# Mutating a minibinder against an NlpC/P60 domain

The target is an NlpC/P60 domain-containing protein from Rhodobacter capsulatus, and the sequence here may be just one domain of it. The binding site spans a pair of strands, the helix that follows them and loops that include a stretch near the N terminus.

Target sequence: MKHWAANYVGAEASDCWAFARQVWAERFGLQVPSMPYDPNDPRLVRRAFGEAPQHGWERVEAPREGDAVLMTKGIRPCHIGIWIEAESRGCLHWVERTGVVFTTRAMLRDLGYGVCGYWRHPALGGRA

The starting design is a helical minibinder of 85 residues: MDEEINRKTDELAEKYSPREIVEILKEYGREHGINSKAYKRFVEEFEKLADEYERVSEEEREFIYAQFVKLLKLFFSSGYSGILQ

Co-folded model of the target and the binder:
């Protein structure tokens, strides 16, 4: 039986943040606030994960299913996906011009993504 | 932009099965002396997807195929678009 993340491959989204919010709402029951998305604006990281205690996200050293994955690609500091633990472990993410794809940890590195950190919302912790 | 790469990738996927594409990648690597571990890992991941594509029910094949093609687009865009020539 396949992992539920497979059903998202090919889904439409306006950007990586909008996609991640859709998955958190649909699969995890977690309502994450909408924010203007700009891949070149590091304030997204601060507002979404680190600076706003009302959001509740905590940085973690080892990811679990549902955790936010903060990445860079080249000089762009703000690419975001969701950690998935199917038969392989990796990132479900929306990529500009490609759409939603699952990328294993090894392939993230090989495709030139740098992982900046993992973030866990307390509502996700009961599921880890 | 990656639009041309994506179009050529779609054309390749329409002409060849996932297994056939894996073999094309293996032959390209041999012909051009590509020994990098990254290239080998890409081919192994595509081969795993091709294996899965061949094993699963017809309904499940749609998602495996979509994953294969989208991952192939990322691969070609990451510096391997010369294979599409």
């Amino acid at each position: 039986m396949k992992h539920w993340a497979a059903n998202y491959v090919g889904a439409e989204a306006s950007d990586c943040w909008a996609f991640a919010r859709q998955v958190w709402a649909e699969r995890f029951g977690l309502q994450v606030p909408s924010m203007p998305y700009d891949p070149n604006d590091p304030r997204l990281v601060r507002r979404a994960f680190g600076e706003a205690p009302q959001h509740g996200w905590e940085r973690v050293e080892a990811p679990r299913e549902g955790d936010a994955v903060l990445m860079t690609k080249g000089i762009r500091p703000c690419h975001i996906g969701i950690w998935i633990e199917a038969e392989s472990r990796g990132c479900l993410h929306w990529v500009e011009r490609t759409g939603v794809v699952f990328t294993t940890r090894a392939m993230l590195r090989d495709l030139g993504y740098g992982v900046c950190g993992y973030w866990r919302h307390p509502a996700l912790g009961g599921r880890a | 932009m990656d639009e041309e790469i994506n179009r050529k990738t779609d054309e390749l996927a329409e002409k060849y099965s996932p297994r056939e594409i894996v073999e094309i990648l293996k032959e390209y690597g041999r012909e051009h002396g590509i020994n990098s571990k990254a290239y080998k890992r890409f081919v192994e991941e595509f081969e795993k997807l091709a294996d899965e594509y061949e094993r699963v029910s017809e309904e499940e094949r749609e998602f495996i195929y979509a994953q294969f093609v989208k991952l192939l687009k990322l691969f070609f865009s990451s510096g391997y678009s010369g294979i599409l020539q």

All structures and binding effects here are computed, and none come from measurements. Each step mutates the best design so far, called the template. Mutated positions always belong to the binder.

## Step 1: F63A and K70G

Both positions lie in helix 4. F63 rests on target N7, while K70 lies against target V9, T98 and V101 and hydrogen-bonds to the T98 backbone. Predicted binding is enhanced by the pair, and this design becomes the template.

A63 only grazes target A6 and V9, and G70 only grazes T98 and V101. Binder A66 now reaches V9, while L74 loses V101. Removing bulk may let the helix settle closer to the target, though neither mutation can be credited alone.

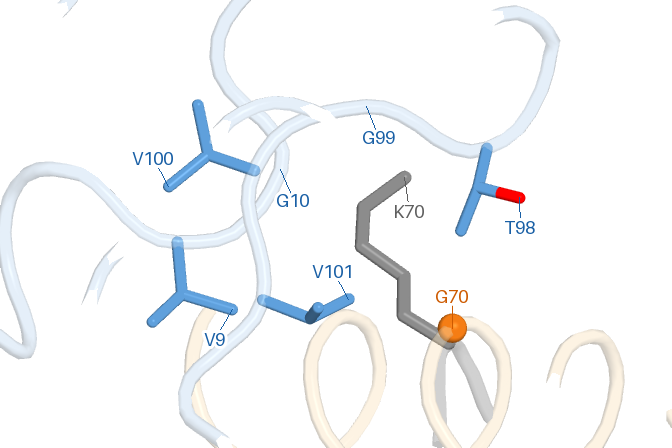
K70G beside target V9, T98 and V101, with the old side chain in gray, the new residue in orange and the target's residues in blue. Only one of the repeated predictions is pictured each time, with dashes for its possible hydrogen bonds; the text follows the consensus of the predictions, so the two can differ.

## Step 2: L71A

L71, in helix 4, leans on target M107. The prediction places L71A far below the template.

Alanine still touches M107, but binder Q67 loses its hydrogen bond to the target F102 backbone. New contacts elsewhere, such as binder F46 on M107, do not compensate. Leucine probably fills hydrophobic space that a methyl group cannot.

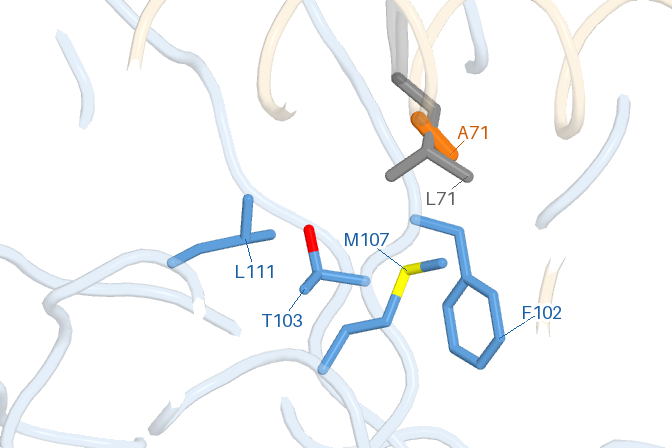
L71A with target F102, T103, M107 and L111.

## Step 3: L74K

L74, further along helix 4, sits against target V95, T98 and L111. Applied to this binder, L74K is predicted to be highly detrimental.

No reliable binding pose emerges, so there are no new contacts to read. A likely cause is the cost of burying a charge in a largely nonpolar patch.

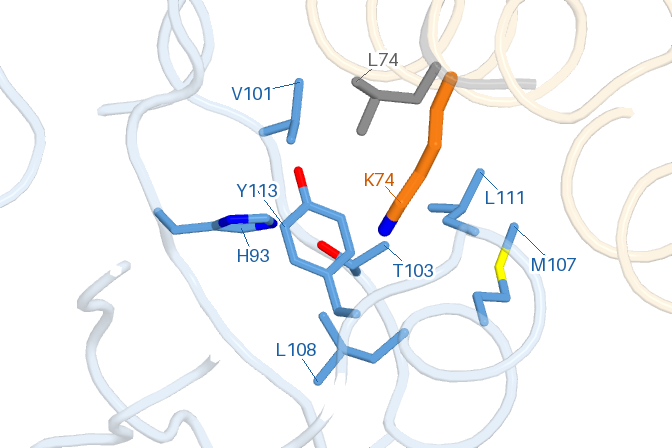
L74K overlaid on the template's pose, near target V101, M107, L111 and Y113.

## Step 4: E45T and L74Y

E45, in helix 3, lies against target M107, and L74 touches target V95, T98 and L111. Owing to these mutations, the modelled complex weakens sharply.

The binder's placement becomes uncertain. Tyrosine may be too bulky for the leucine's spot, and threonine is shorter than glutamate and less suited to a helix. Either could be responsible.

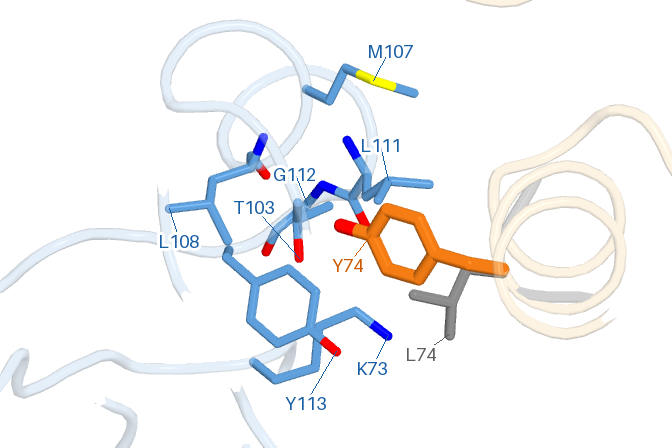
L74Y overlaid on the template's pose, near target M107, L111 and Y113.

## Step 5: E45D and E60N

E45 contacts target M107, while E60, in helix 4, forms a salt bridge with target K2. Predicted binding is greatly diminished by the pair.

The binder finds no convincing pose. Aspartate keeps the charge at 45 but shortens its reach, and asparagine cannot form a salt bridge at 60. The two effects cannot be separated here.

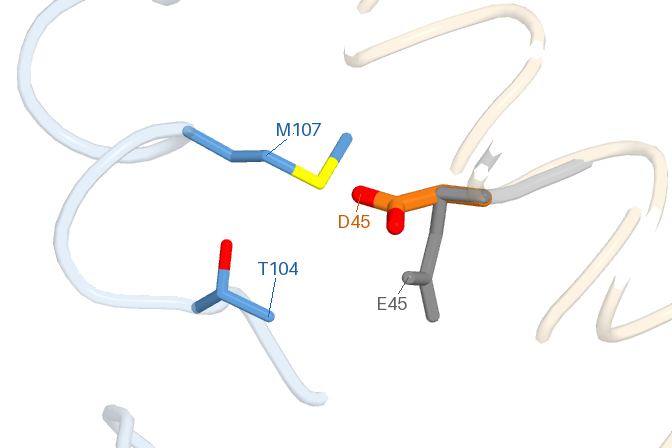
E45D overlaid on the template's pose, beside target T104 and M107.

## Step 6: A66M

A66, in helix 4, touches target V9. The prediction puts A66M about level with the template, which is kept.

Methionine reaches both V9 and G10 of the target loop. There seems to be room for a longer side chain here, but the added contact brings no clear benefit.

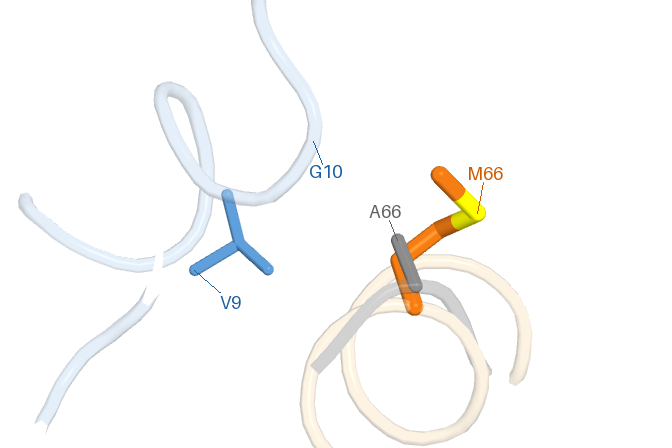
A66M beside target V9 and G10.

## Step 7: Q67E

Q67, in helix 4, rests on target F102 and hydrogen-bonds to its backbone. Q67E is predicted to be very harmful to binding.

No dependable pose remains. Glutamate has nearly the shape of glutamine, but it is charged and lacks the amide's hydrogen bond donor. Pairing with the target backbone plausibly needs that amide.

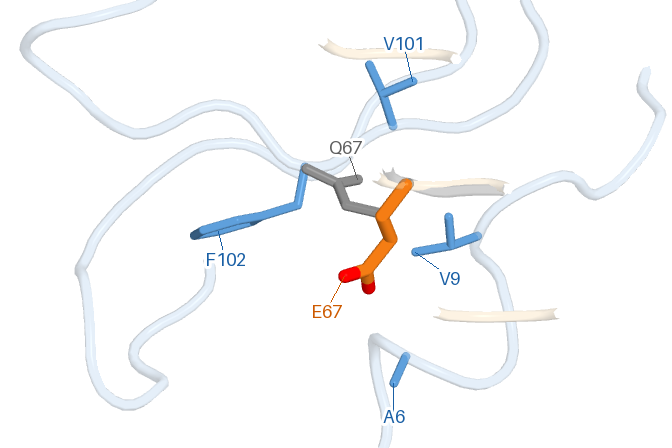
Q67E overlaid on the template's pose, near target A6, V9, V101 and F102.

## Step 8: A66S and G70A

In helix 4, A66 touches target V9 and G70 brushes target T98 and V101. With these mutations, the modelled complex weakens.

Serine keeps the V9 contact, and alanine now presses on V101. Even a methyl group at 70 might hold the helix off the target, though a polar serine beside valine could also be the cost.

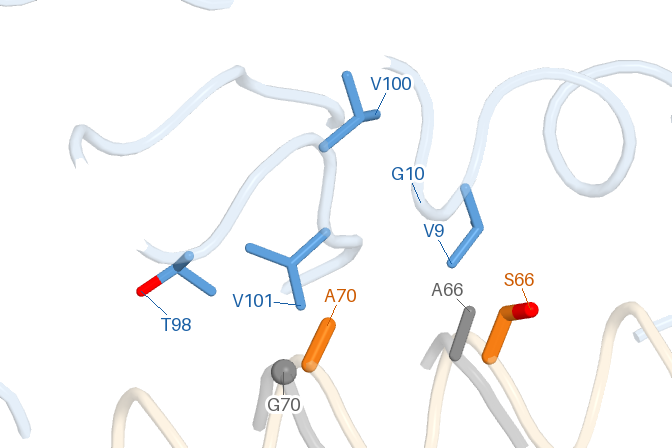
G70A and A66S with target V9, G10, T98 and V101.

## Step 9: E45Q and E52M

Both sit in helix 3, where E45 lies on target M107 and E52 just reaches target M1. Predicted binding is much reduced by the pair.

The binder adopts a different pose. Q45 meets target V9 and G10 and hydrogen-bonds to the V100 backbone, while M52 skims R97 and T98. Removing these negative charges may undermine the original arrangement, but each mutation's share is unknown.

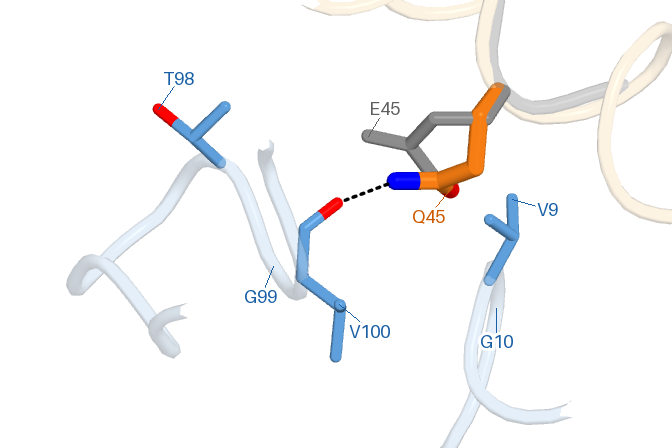
E45Q, with the old binder overlaid on the new pose, near target V9, G10 and V100.

## Step 10: E52Q and G70P

E52 has a faint contact with target M1, as G70 does with target T98 and V101. The prediction ranks this variant well beneath the template.

Its pose cannot be trusted. Proline tends to bend a helix and would do so here in the middle of the binding face. That makes it the likelier cause, although E52Q is not ruled out.

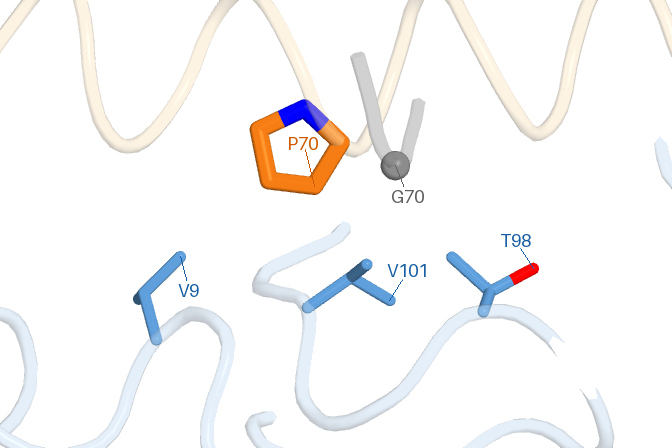
G70P with target V9, T98 and V101.

## Step 11: L74F

L74 nestles against target V95, T98 and L111. Applied to this binder, L74F is predicted to be severely detrimental.

Again the binder has no clear placement. Phenylalanine is hydrophobic, so being nonpolar is apparently not enough. Together with the lysine and tyrosine variants, this suggests a spot suited to leucine's size and shape.

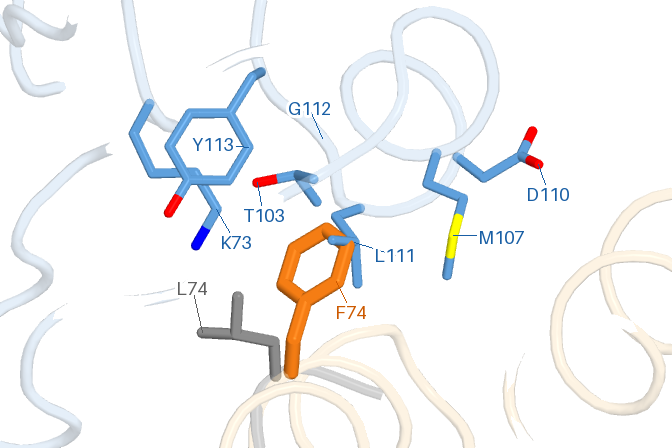
L74F overlaid on the template's pose, near target M107, D110, L111 and Y113.

## Step 12: E62K

E62 lies in helix 4 and has no consistent contact with the target. Owing to E62K, the modelled complex strengthens, and this design becomes the template, keeping F63A and K70G.

Lysine makes no lasting contact either, and binder R41 loses touch with target A106. The contacts do not explain the gain. Reversing the charge might ease repulsion among the binder's nearby glutamates, but that is conjecture.

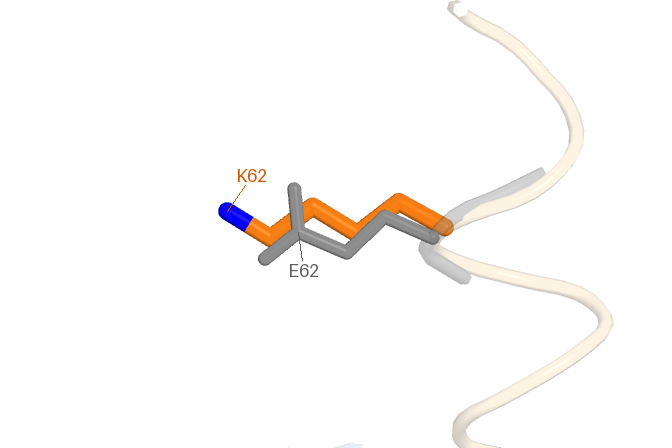
E62K, with no target residue close enough to be drawn.

## Step 13: G70F

G70 sits in light contact with target T98 and V101. Predicted binding is strongly diminished by G70F.

The ring lies against target V9, G10 and V101, but other contacts disappear: binder E3 no longer packs against target R97, A66 leaves V9 and binder K73 leaves T98. The ring probably acts as a wedge, consistent with this position needing to stay small.

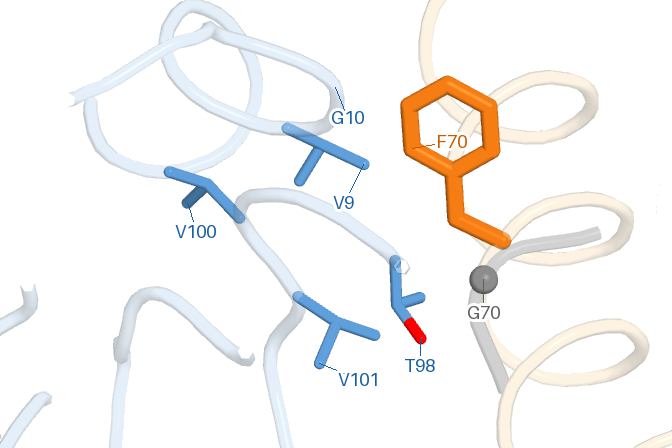
G70F with target V9, G10, T98 and V101.

## Step 14: E3Q and A66E

E3, in helix 1, lies along target R97 and forms a salt bridge with it, while A66 touches target V9. The prediction places the pair below the template.

Q3 still touches R97 but loses the salt bridge, and E66 covers V9 and G10. Binder S78 gains hydrogen bonds to target K73 and the L111 backbone. These apparently do not offset the lost charge pair, the new charge beside valine, or both.

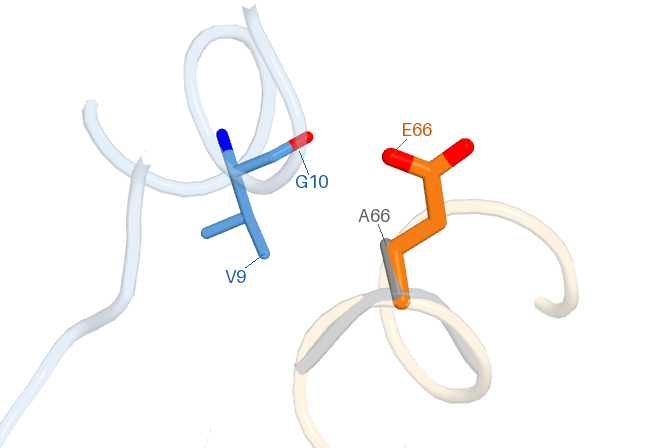
A66E beside target V9 and G10.

## Step 15: Q67M

Q67 both touches target F102 and hydrogen-bonds to its backbone. Q67M is predicted to be deeply unfavorable for binding.

No credible pose is found. Methionine is similar in length and uncharged, but cannot replace the amide's hydrogen bonding. Alongside Q67E, this points to the amide itself as the important feature.

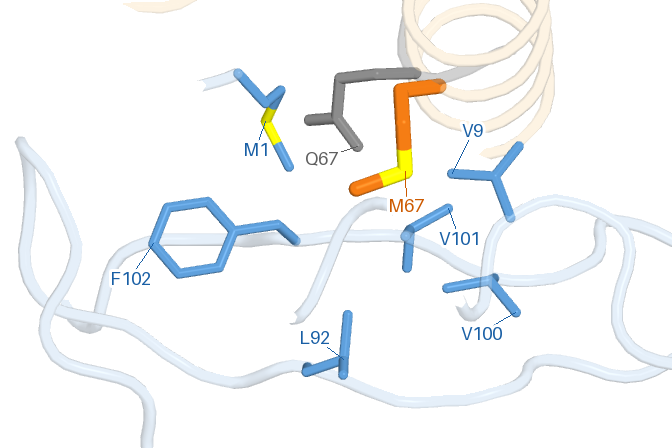
Q67M overlaid on the template's pose, near target V9, V100, V101 and F102.

## Step 16: N6L and S77P

N6, in helix 1, hydrogen-bonds to the backbone of target R97, while S77, in helix 4, has no regular target contact. With both mutations, the modelled complex holds about as well as before, and the template is kept.

Leucine lies against R97, and proline stays out of contact. Binder L71 loses target M107, and S78 loses target L111. Proline may disturb helix 4, so the tie could conceal opposing effects.

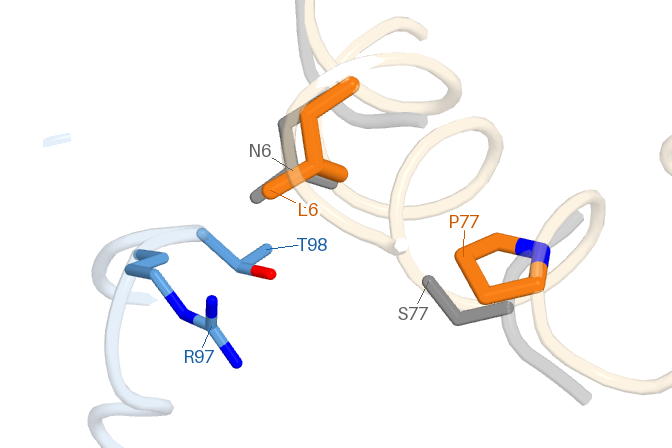
N6L and S77P, with target R97 and T98.

## Step 17: E45K

E45 rests on target M107 from helix 3. Predicted binding drops steeply with E45K.

The binder shifts to another pose, where lysine touches target V9 and hydrogen-bonds to the T98 and V100 backbones. Every replacement at 45 accompanies a lost or altered pose, though only this one is tested alone. Glutamate's charge and length may both matter, but its contact with M107 does not explain why.

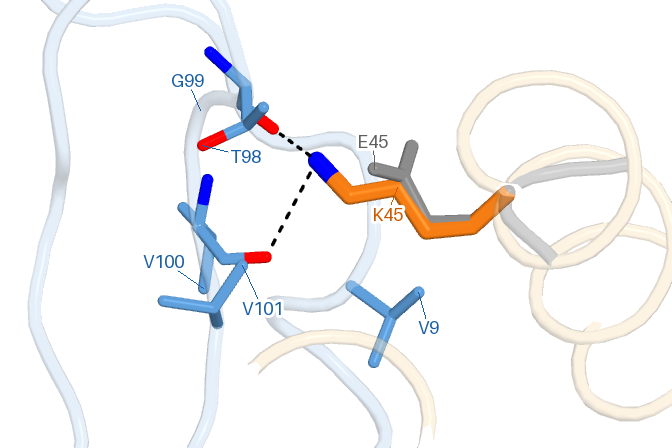
E45K, with the old binder overlaid on the new pose, near target V9, T98 and V100.

## Step 18: N6L

Here N6, with its hydrogen bond to the target R97 backbone, is mutated alone. The prediction places N6L above the template, so it is carried forward.

Leucine trades the hydrogen bond for packing against R97, whose long side chain offers nonpolar surface. It also suits a helix better than asparagine does. The comparison with step 16 suggests that S77P cancels this gain.

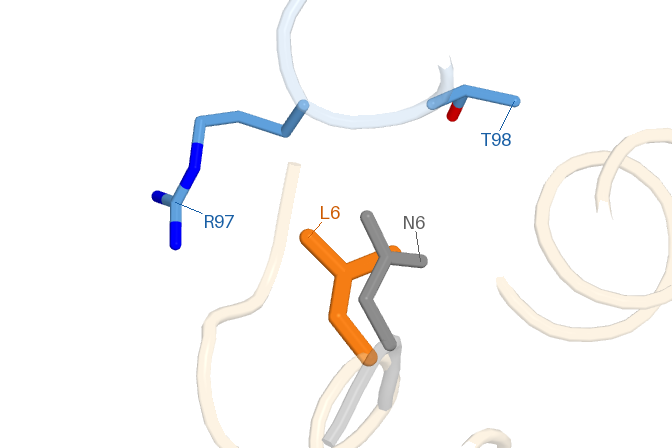
N6L beside target R97 and T98.

## The resulting design

The best design overall carries N6L, E62K, F63A and K70G. It is predicted to bind far better than the starting design, with a confidently modelled interface.

Final sequence: MDEEILRKTDELAEKYSPREIVEILKEYGREHGINSKAYKRFVEEFEKLADEYERVSEEERKAIYAQFVGLLKLFFSSGYSGILQ

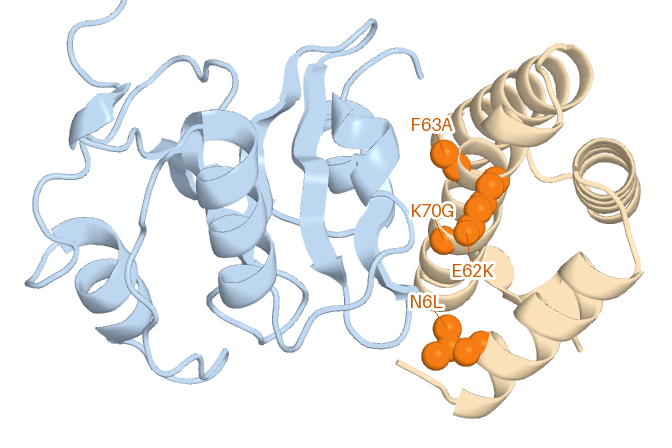
The whole final complex, with the target in pale blue, the binder in pale orange and side chains that differ from the start as orange spheres.

## What this target wants

The predictions favor a binder whose helix 4 carries the core of the interface. That means leucine at 71 against target M107, leucine at 74 against target V95, T98 and L111, and glutamine at 67 to pair with the target F102 backbone. They favor glycine at 70, introduced together with alanine at 63. Position 66 accepts alanine or methionine, and lysine is preferred to glutamate at 62 for reasons the contacts leave open.

In helix 3, they favor keeping glutamate at 45. Binder F42 also covers target M107, D110 and L111, and R41 forms a salt bridge with D110, though neither is tested. In helix 1, leucine at 6 is favored against target R97, probably alongside the salt bridge from E3.

The predictions argue against shrinking L71, placing a charge or an aromatic ring at 74, removing the amide at 67, adding bulk at 70 and, less certainly, putting proline in helix 4. On this surface, they reward a close fit more than added contacts.